User: The target is a DUF6924 domain-containing protein from Rathayibacter: MTISKIPRTKQVPVLRCDYSNDELWEHTWQEIQNATEEDFQPTVERVEDRSWDGLDTAVALEMVRSLKKSYPHPLVFFADAITMSTPEHTLFVAWAWKDEYEGQSMRCLPSDVLAIENNVIDNMPWEEFYDLVGEDGVSRME

The starting design is an 81-residue minibinder: MEFLEKFEKAETEEELLEALKELLELLDVVTDKEERKAILRTYFKVYMRWAKLFGNKYGVDIRKPFGNIRKIIEEFEEEQQ

Modelled complex:
């Protein structure tokens, strides 16, 4: 069974990694998309491949480690089994570039995707969000 | 942190850029986790408002990362000389 590689998408990818509940996946996607500020929306795109169904975070991190240095996005989001089973629908997010943050990951709220994705590239460093991580592994701006 | 409310009232280009500058300076010195969260939330609101109203002037796109905000602030202050 071959697990597909993380694709080179136009926007930052949100990978669907749990296929147990289409309605909850759609709800989670809407939570991401509805978290707007000044009419800005997150610049992310959802990606589906059934080979990712049930992947755990260790596998997700290995997929991220295998990315080329030329990978265009600093982040990859994963909607996994924890996303589908927790009331906050937290996403797994991993730093994708081969720099000082290589190997770092956390969970985040769907409502925080806009802030995280829009800020980490040049202006607000990943560590500002990473340093908010609580004991449950979730970075919350609220 | 009630003092953060003043930053959310910023409306002019000068007010918005000064607010961003002050919020970045606060992030340099504040270490308390909950205070940092409040500063980050306020920074994000002010930045998005600035980007919407004035970002085009500096070539900032709503889908691109921040430009060098510190340099933009410096250039703005020089133009006001």
């Amino acid at each position: 069974m071959t697990i597909s590689k993380i694709p080179r998408t136009k926007q930052v990818p949100v990978l669907r990694c749990d296929y147990s509940n289409d309605e909850l996946w759609e709800h989670t996607w809407q939570e991401i998309q509805n978290a707007t500020e000044e009419d800005f929306q997150p610049t992310v795109e959802r990606v589906e491949d059934r080979s990712w169904d049930g992947l755990d975070t260790a596998v997700a991190l290995e997929m991220v480690r295998s990315l080329k240095k030329s990978y265009p996005h600093p982040l990859v989001f994963f909607a996994d089994a924890i996303t589908m089973s927790t009331p906050e629908h937290t996403l797994f997010v991993a730093w994708a570039w081969k720099d000082e943050y290589e190997g770092q990951s956390m969970r985040c709220l769907p409502s925080d995707v806009l802030a995280i994705e829009n800020n980490v590239i040049d202006n607000m460093p990943w560590e500002e969000f990473y340093d908010l991580v609580g004991e449950d592994g979730v970075s919350r701006m609220e | 942190m009630e003092f953060l409310e003043k930053f959310e009232k910023a409306e002019t280009e000068e007010e918005l850029l000064e607010a961003l500058k002050e919020l970045l300076e606060l992030l340099d010195v504040v270490t308390d986790k909950e205070e940092r969260k409040a500063i980050l939330r306020t920074y994000f609101k002010v930045y998005m408002r600035w980007a919407k109203l004035f970002g085009n002037k500096y070539g900032v796109d709503i889908r691109k990362p921040f430009g060098n905000i510190r340099k933009i602030i410096e250039e703005f202050e020089e133009e006001q000389q």

Where do they meet?

Advisor: The binder's third helix lies across a hydrophobic patch that includes the target's Met124, Leu132 and Met141, and extends to a target loop bearing Glu38, Asp39 and Phe40. The binder loop after that helix reaches the target's Asn119 and Asn123. All structures and outcomes here are computational predictions assessed at the interface, not measurements.

User: What does K33A do?

Advisor: It ranks lower than the start. In helix 3, the binder's Lys33 rests against the target's Leu132 and hydrogen-bonds to the backbone of Val133. Alanine is too short to do the same, and the variant has no reliable pose.

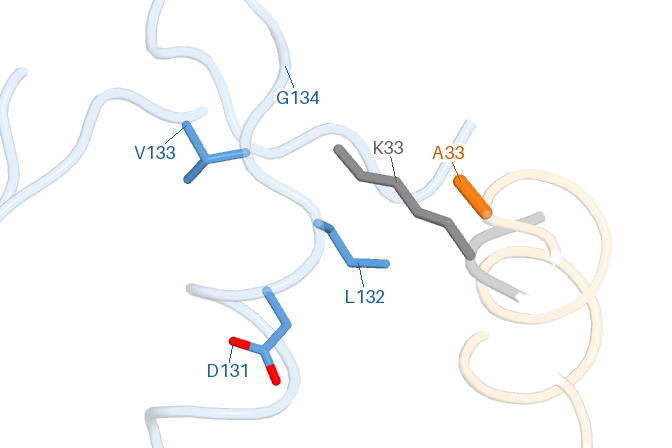
K33A near the target's Leu132 and Val133, with the old side chain gray, the new one orange and target residues blue. Each close-up shows one of several predicted models, with close polar atoms joined by dashes; a bond that most other predictions lack is treated as absent in the text.

User: And a larger residue, K33Y?

Advisor: This is predicted to be deleterious, again without a trustworthy pose. Bulk alone apparently cannot replace lysine's flexible chain and charged tip.

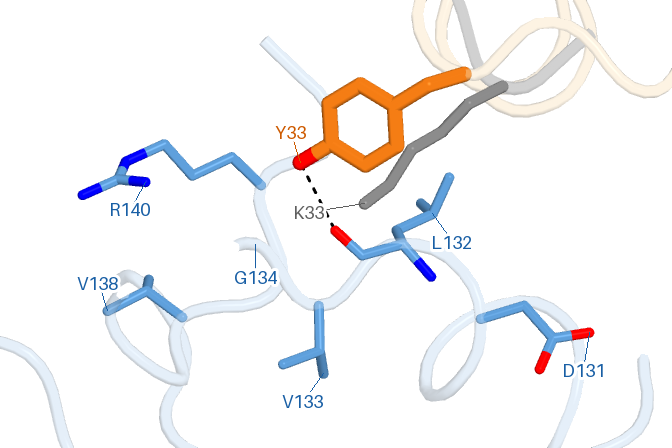
K33Y beside the target's Leu132, Val133 and Arg140.

User: How does I62Q fare?

Advisor: Predicted affinity rises, making this the running best. In the binder's loop, Gln62 lies against the target's Phe40 just as isoleucine does, while the binder's Phe66 adds contact with the target's Asn118. A polar tip may suit this edge of the site.

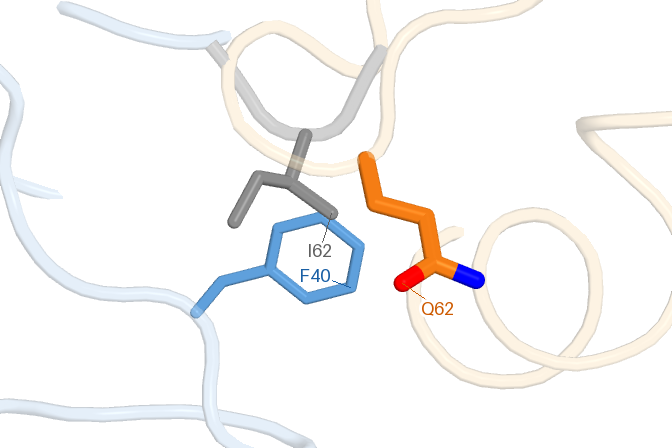
I62Q next to the target's Phe40.

User: What about L27H together with F66I?

Advisor: The pair is predicted to be neutral and is not kept. In helix 2, His27 retains leucine's contact with the target's Met124 and adds a hydrogen bond to Glu128. In the loop, Ile66 gives up phenylalanine's contacts with the target's Asn118, Asn119 and Asn123. Gain and loss might cancel, but neither swap is isolated.

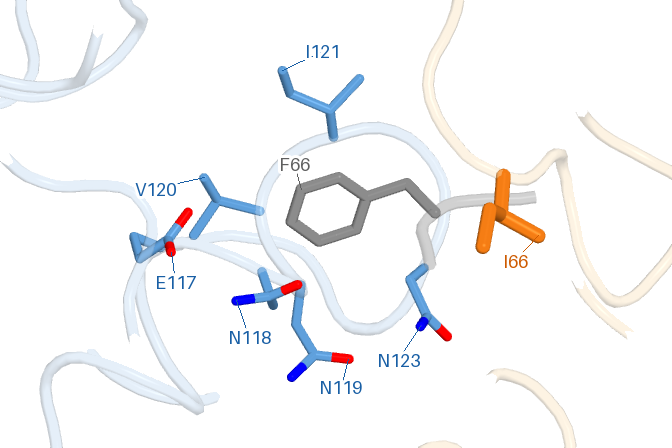
F66I near the target's Asn118, Asn119 and Asn123.

User: What if the charge is reversed with K33E?

Advisor: The variant ranks worse than the running best, and no dependable pose emerges. Glutamate cannot donate a hydrogen bond to the backbone of the target's Val133. With alanine and tyrosine also ranking lower, the site seems to want lysine's combination of reach and positive charge.

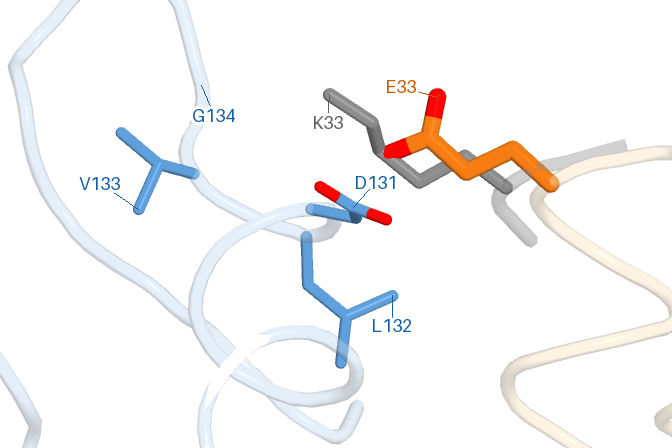
K33E near the target's Asp131, Leu132 and Val133.

User: What happens with A51T?

Advisor: The ranking holds steady, so alanine stays. Both side chains sit in helix 3 against the target's Phe40. There seems to be room for threonine, but no net reward for it.

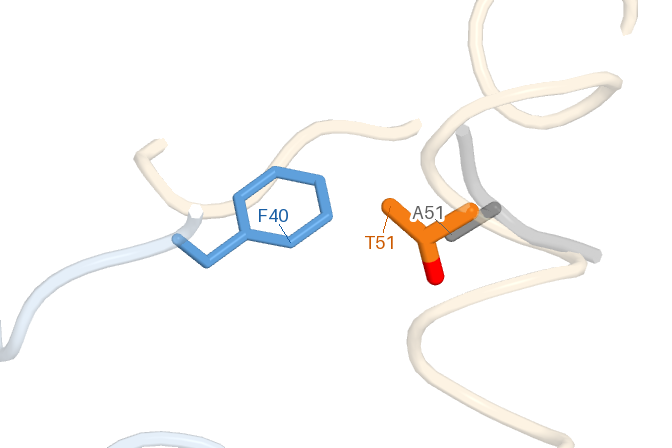
A51T against the target's Phe40.

User: And F66K?

Advisor: It is predicted to be tolerated, without displacing the running best. Lys66 only grazes the target's Asp122, whereas phenylalanine lies on Asn118, Asn119 and Asn123. Those ring contacts therefore look dispensable in this design.

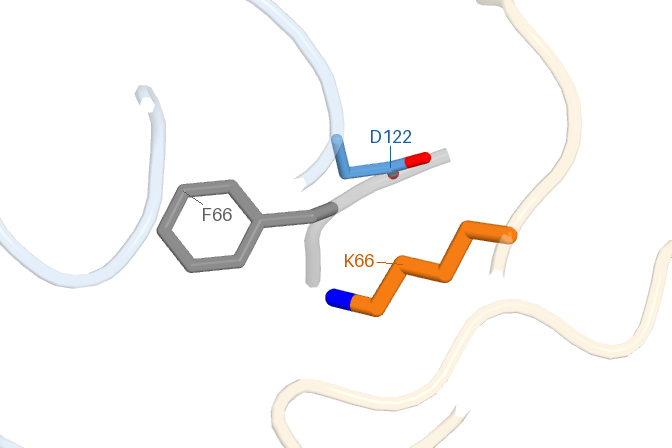
F66K near the target's Asp122, with the old binder overlaid on the new pose.

User: Does K45R change anything?

Advisor: Predicted affinity is essentially unchanged, and lysine stays. From helix 3, either side chain merely brushes the target's Glu37, so exchanging one positive group for another probably matters little.

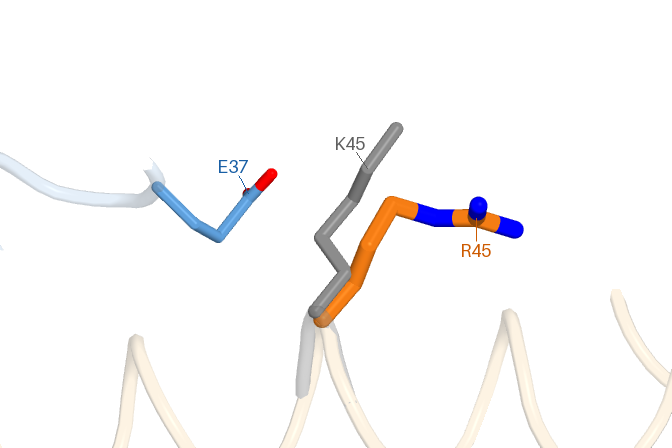
K45R near the target's Glu37.

User: How about K52I?

Advisor: Predicted affinity falls sharply. The binder's Lys52, in helix 3, leans on the target's Glu38 and forms a salt bridge with Asp39. With isoleucine, no convincing pose is found, suggesting that this acidic loop needs a positive partner.

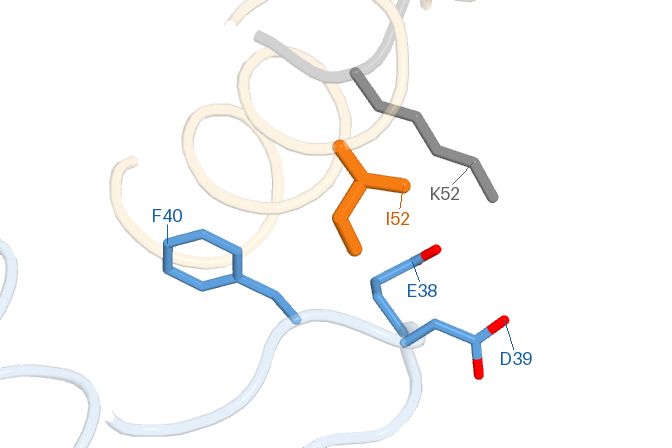
K52I facing the target's Glu38, Asp39 and Phe40.

User: What do Y43K and I69V do together?

Advisor: They rank level with the running best and are not carried forward. In helix 3, Tyr43 hydrogen-bonds to the target's Asn123 and rests on Met124. Lysine instead bonds to the Asn123 backbone and pairs with Glu128, while the binder's Arg36 loses its own bridge to that glutamate. In helix 4, Val69 sits more snugly on the target's Asn123 than isoleucine does. Overall, this looks like an even trade.

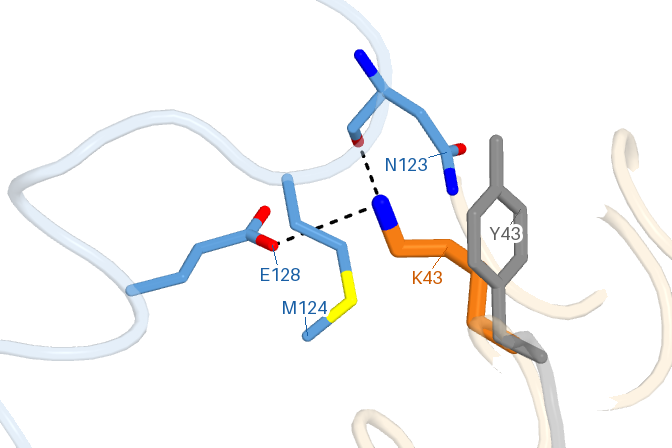
Y43K among the target's Asn123, Met124 and Glu128.

User: And K37R with K52R?

Advisor: This variant ranks higher and becomes the running best. In helix 3, Arg37 keeps lysine's contact with the target's Leu132 and its hydrogen bond to the Arg140 backbone, and also spreads over Arg140, Met141 and Glu142. Arg52 moves the salt bridge from the target's Asp39 to Glu38 and reaches Phe40. Arginine's broad, flat tip may cover more surface while preserving the charge, though the credit cannot be divided here.

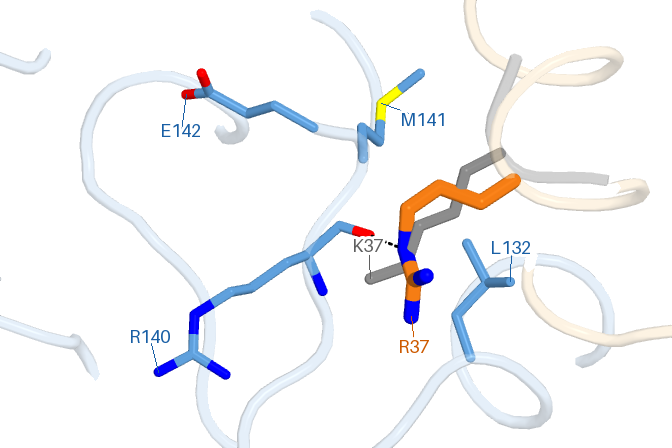
K37R beside the target's Leu132, Arg140, Met141 and Glu142.

User: What does R63K do?

Advisor: It is predicted to be damaging, so arginine stays. Neither side chain at this binder loop position holds a lasting contact with the target, which leaves the drop unexplained.

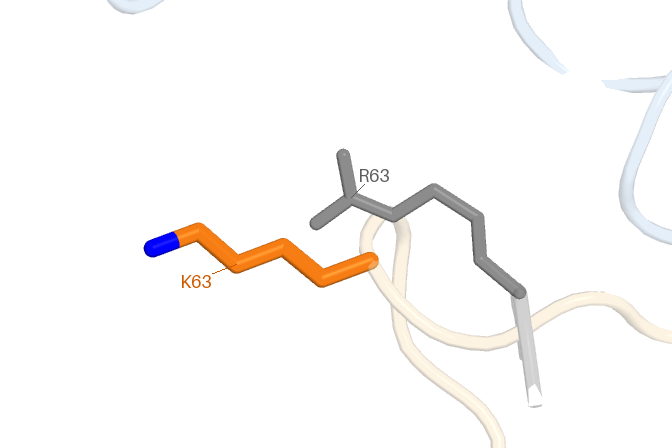
R63K with the old binder overlaid on the new pose and no target residue near enough to draw.

User: What comes of G67V?

Advisor: The swap is predicted to be beneficial and joins the running best. In the binder's loop, Gly67 only skims the target's Asp122, whereas Val67 hydrogen-bonds through its backbone to Asn123. Nearby, the binder's Val60 meets the target's Phe40, Gln62 bonds to the Asp39 backbone, and Lys64 forms a salt bridge with Asp122. Valine is less flexible than glycine and may settle the loop into a more useful shape.

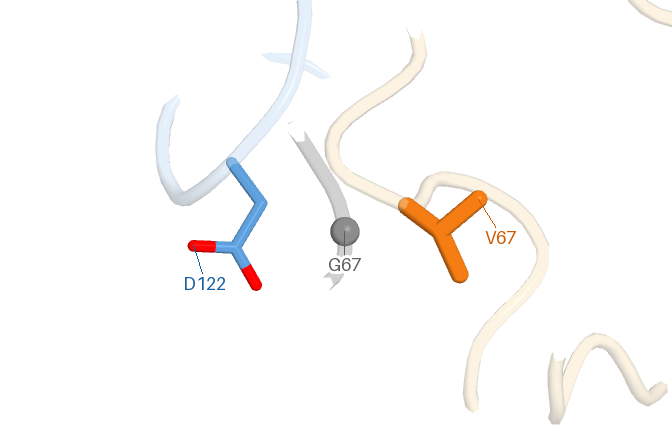
G67V near the target's Asp122.

User: What about R37K plus Q62P?

Advisor: The pair ranks far lower and is dropped. Lys37 still covers the target's Met141 and Glu142, but bonds to the backbone of Glu142 instead of Leu132 and Arg140. Pro62 loses glutamine's hydrogen bonds to the backbone of the target's Asp39 and Gln41, and hardly reaches Phe40. Proline cannot donate such bonds and may distort the loop, but either swap could contribute.

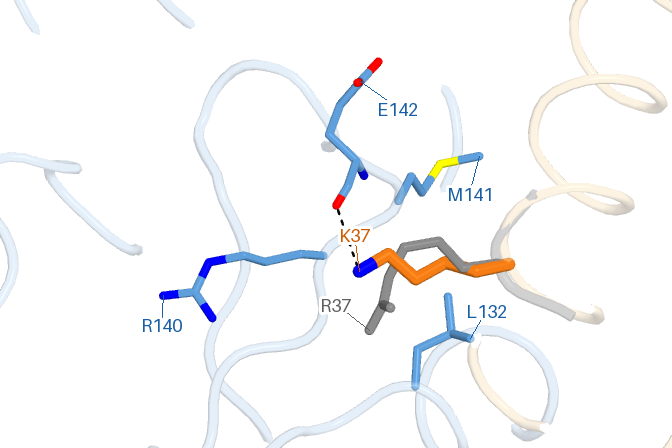
R37K beside the target's Leu132, Arg140, Met141 and Glu142.

User: How does Y47Q do?

Advisor: It ranks better, giving a new running best. In helix 3, Tyr47 makes only glancing contact with the target's Asn123, while Gln47 hydrogen-bonds to it. The binder's Phe44 also shifts from the target's Glu37 and Leu114 toward Asn119, Met124 and Phe129. The slimmer amide plausibly pairs well with asparagine and leaves room for that ring to settle.

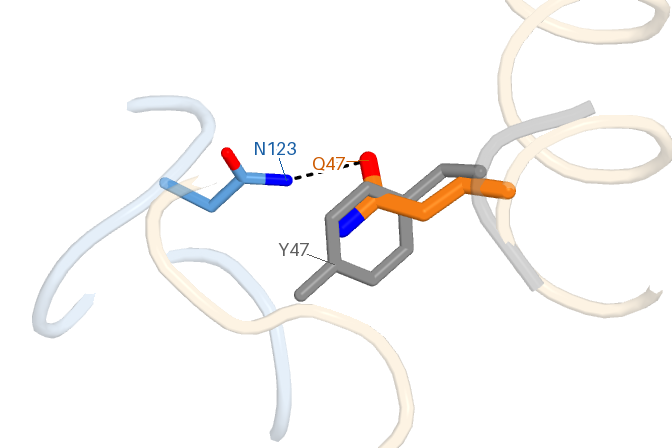
Y47Q next to the target's Asn123.

User: And R52K on its own?

Advisor: There is no appreciable change in rank, and arginine remains. Both residues touch the target's Glu38 and Phe40 and form a salt bridge with Glu38, so a long, positive side chain seems sufficient. This hints that Arg37 matters more in the earlier double swap, although the surrounding design now differs.

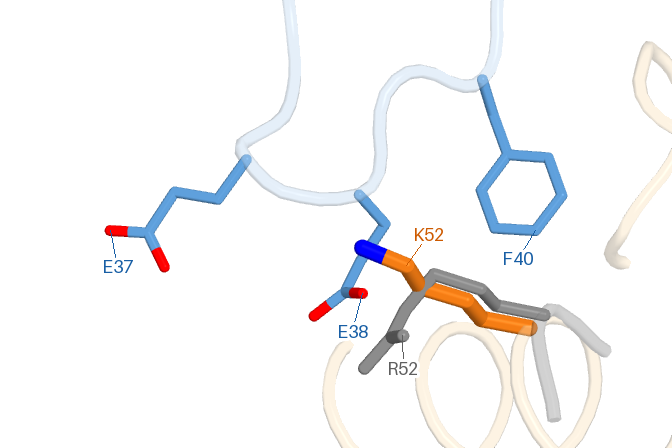
R52K near the target's Glu37, Glu38 and Phe40.

User: What does R63S do?

Advisor: It is predicted to be strongly deleterious. The binder's Arg63 only brushes the target's Gln41 and Asn118, and serine makes no persistent contact. The binder's Phe44 also slips back toward the target's Glu37 and Leu114. Since lysine ranks lower too, arginine may support the loop's shape, but its direct contacts do not account for so large a loss.

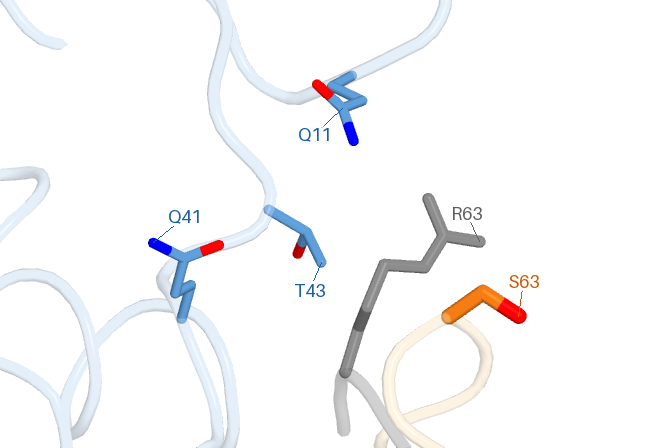
R63S near the target's Gln11, Gln41 and Thr43.

User: Which design is best overall?

Advisor: The one combining K37R, Y47Q, K52R, I62Q and G67V, which ranks far above the start and has a confidently predicted interface: MEFLEKFEKAETEEELLEALKELLELLDVVTDKEERRAILRTYFKVQMRWARLFGNKYGVDQRKPFVNIRKIIEEFEEEQQ

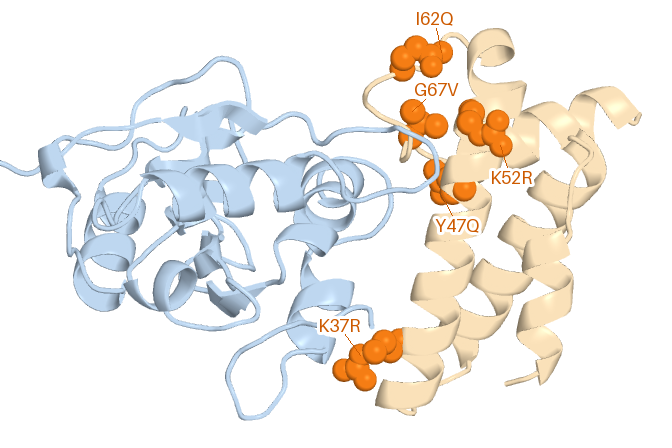
The final complex, with the target pale blue, the binder pale orange and the side chains that differ from the start as orange spheres.

User: So what does this target want from a binder?

Advisor: The predictions favor a hydrophobic center flanked by long, positive side chains. The binder's Leu27, Leu40, Tyr43 and Phe44 gather around the target's Met124, while Met48 and Ala51 meet Phe40. On one flank, the binder's Lys33 and Arg37 hydrogen-bond to the target's backbone around Leu132, and Arg36 pairs with Glu128. On the other, binder position 52 needs lysine or arginine facing the target's Glu38 and Asp39. Glutamine at binder position 47 supplies a polar partner for the target's Asn123.

In the binder's loop, the predictions favor Gln62, Arg63 and Val67, perhaps for the shape they give it, since none is a main contact in the final model. Positions 45, 51 and 66 tolerate the swaps tried. The changes to avoid are alanine, tyrosine or glutamate at 33, isoleucine at 52, lysine or serine at 63, and Pro62 combined with Lys37.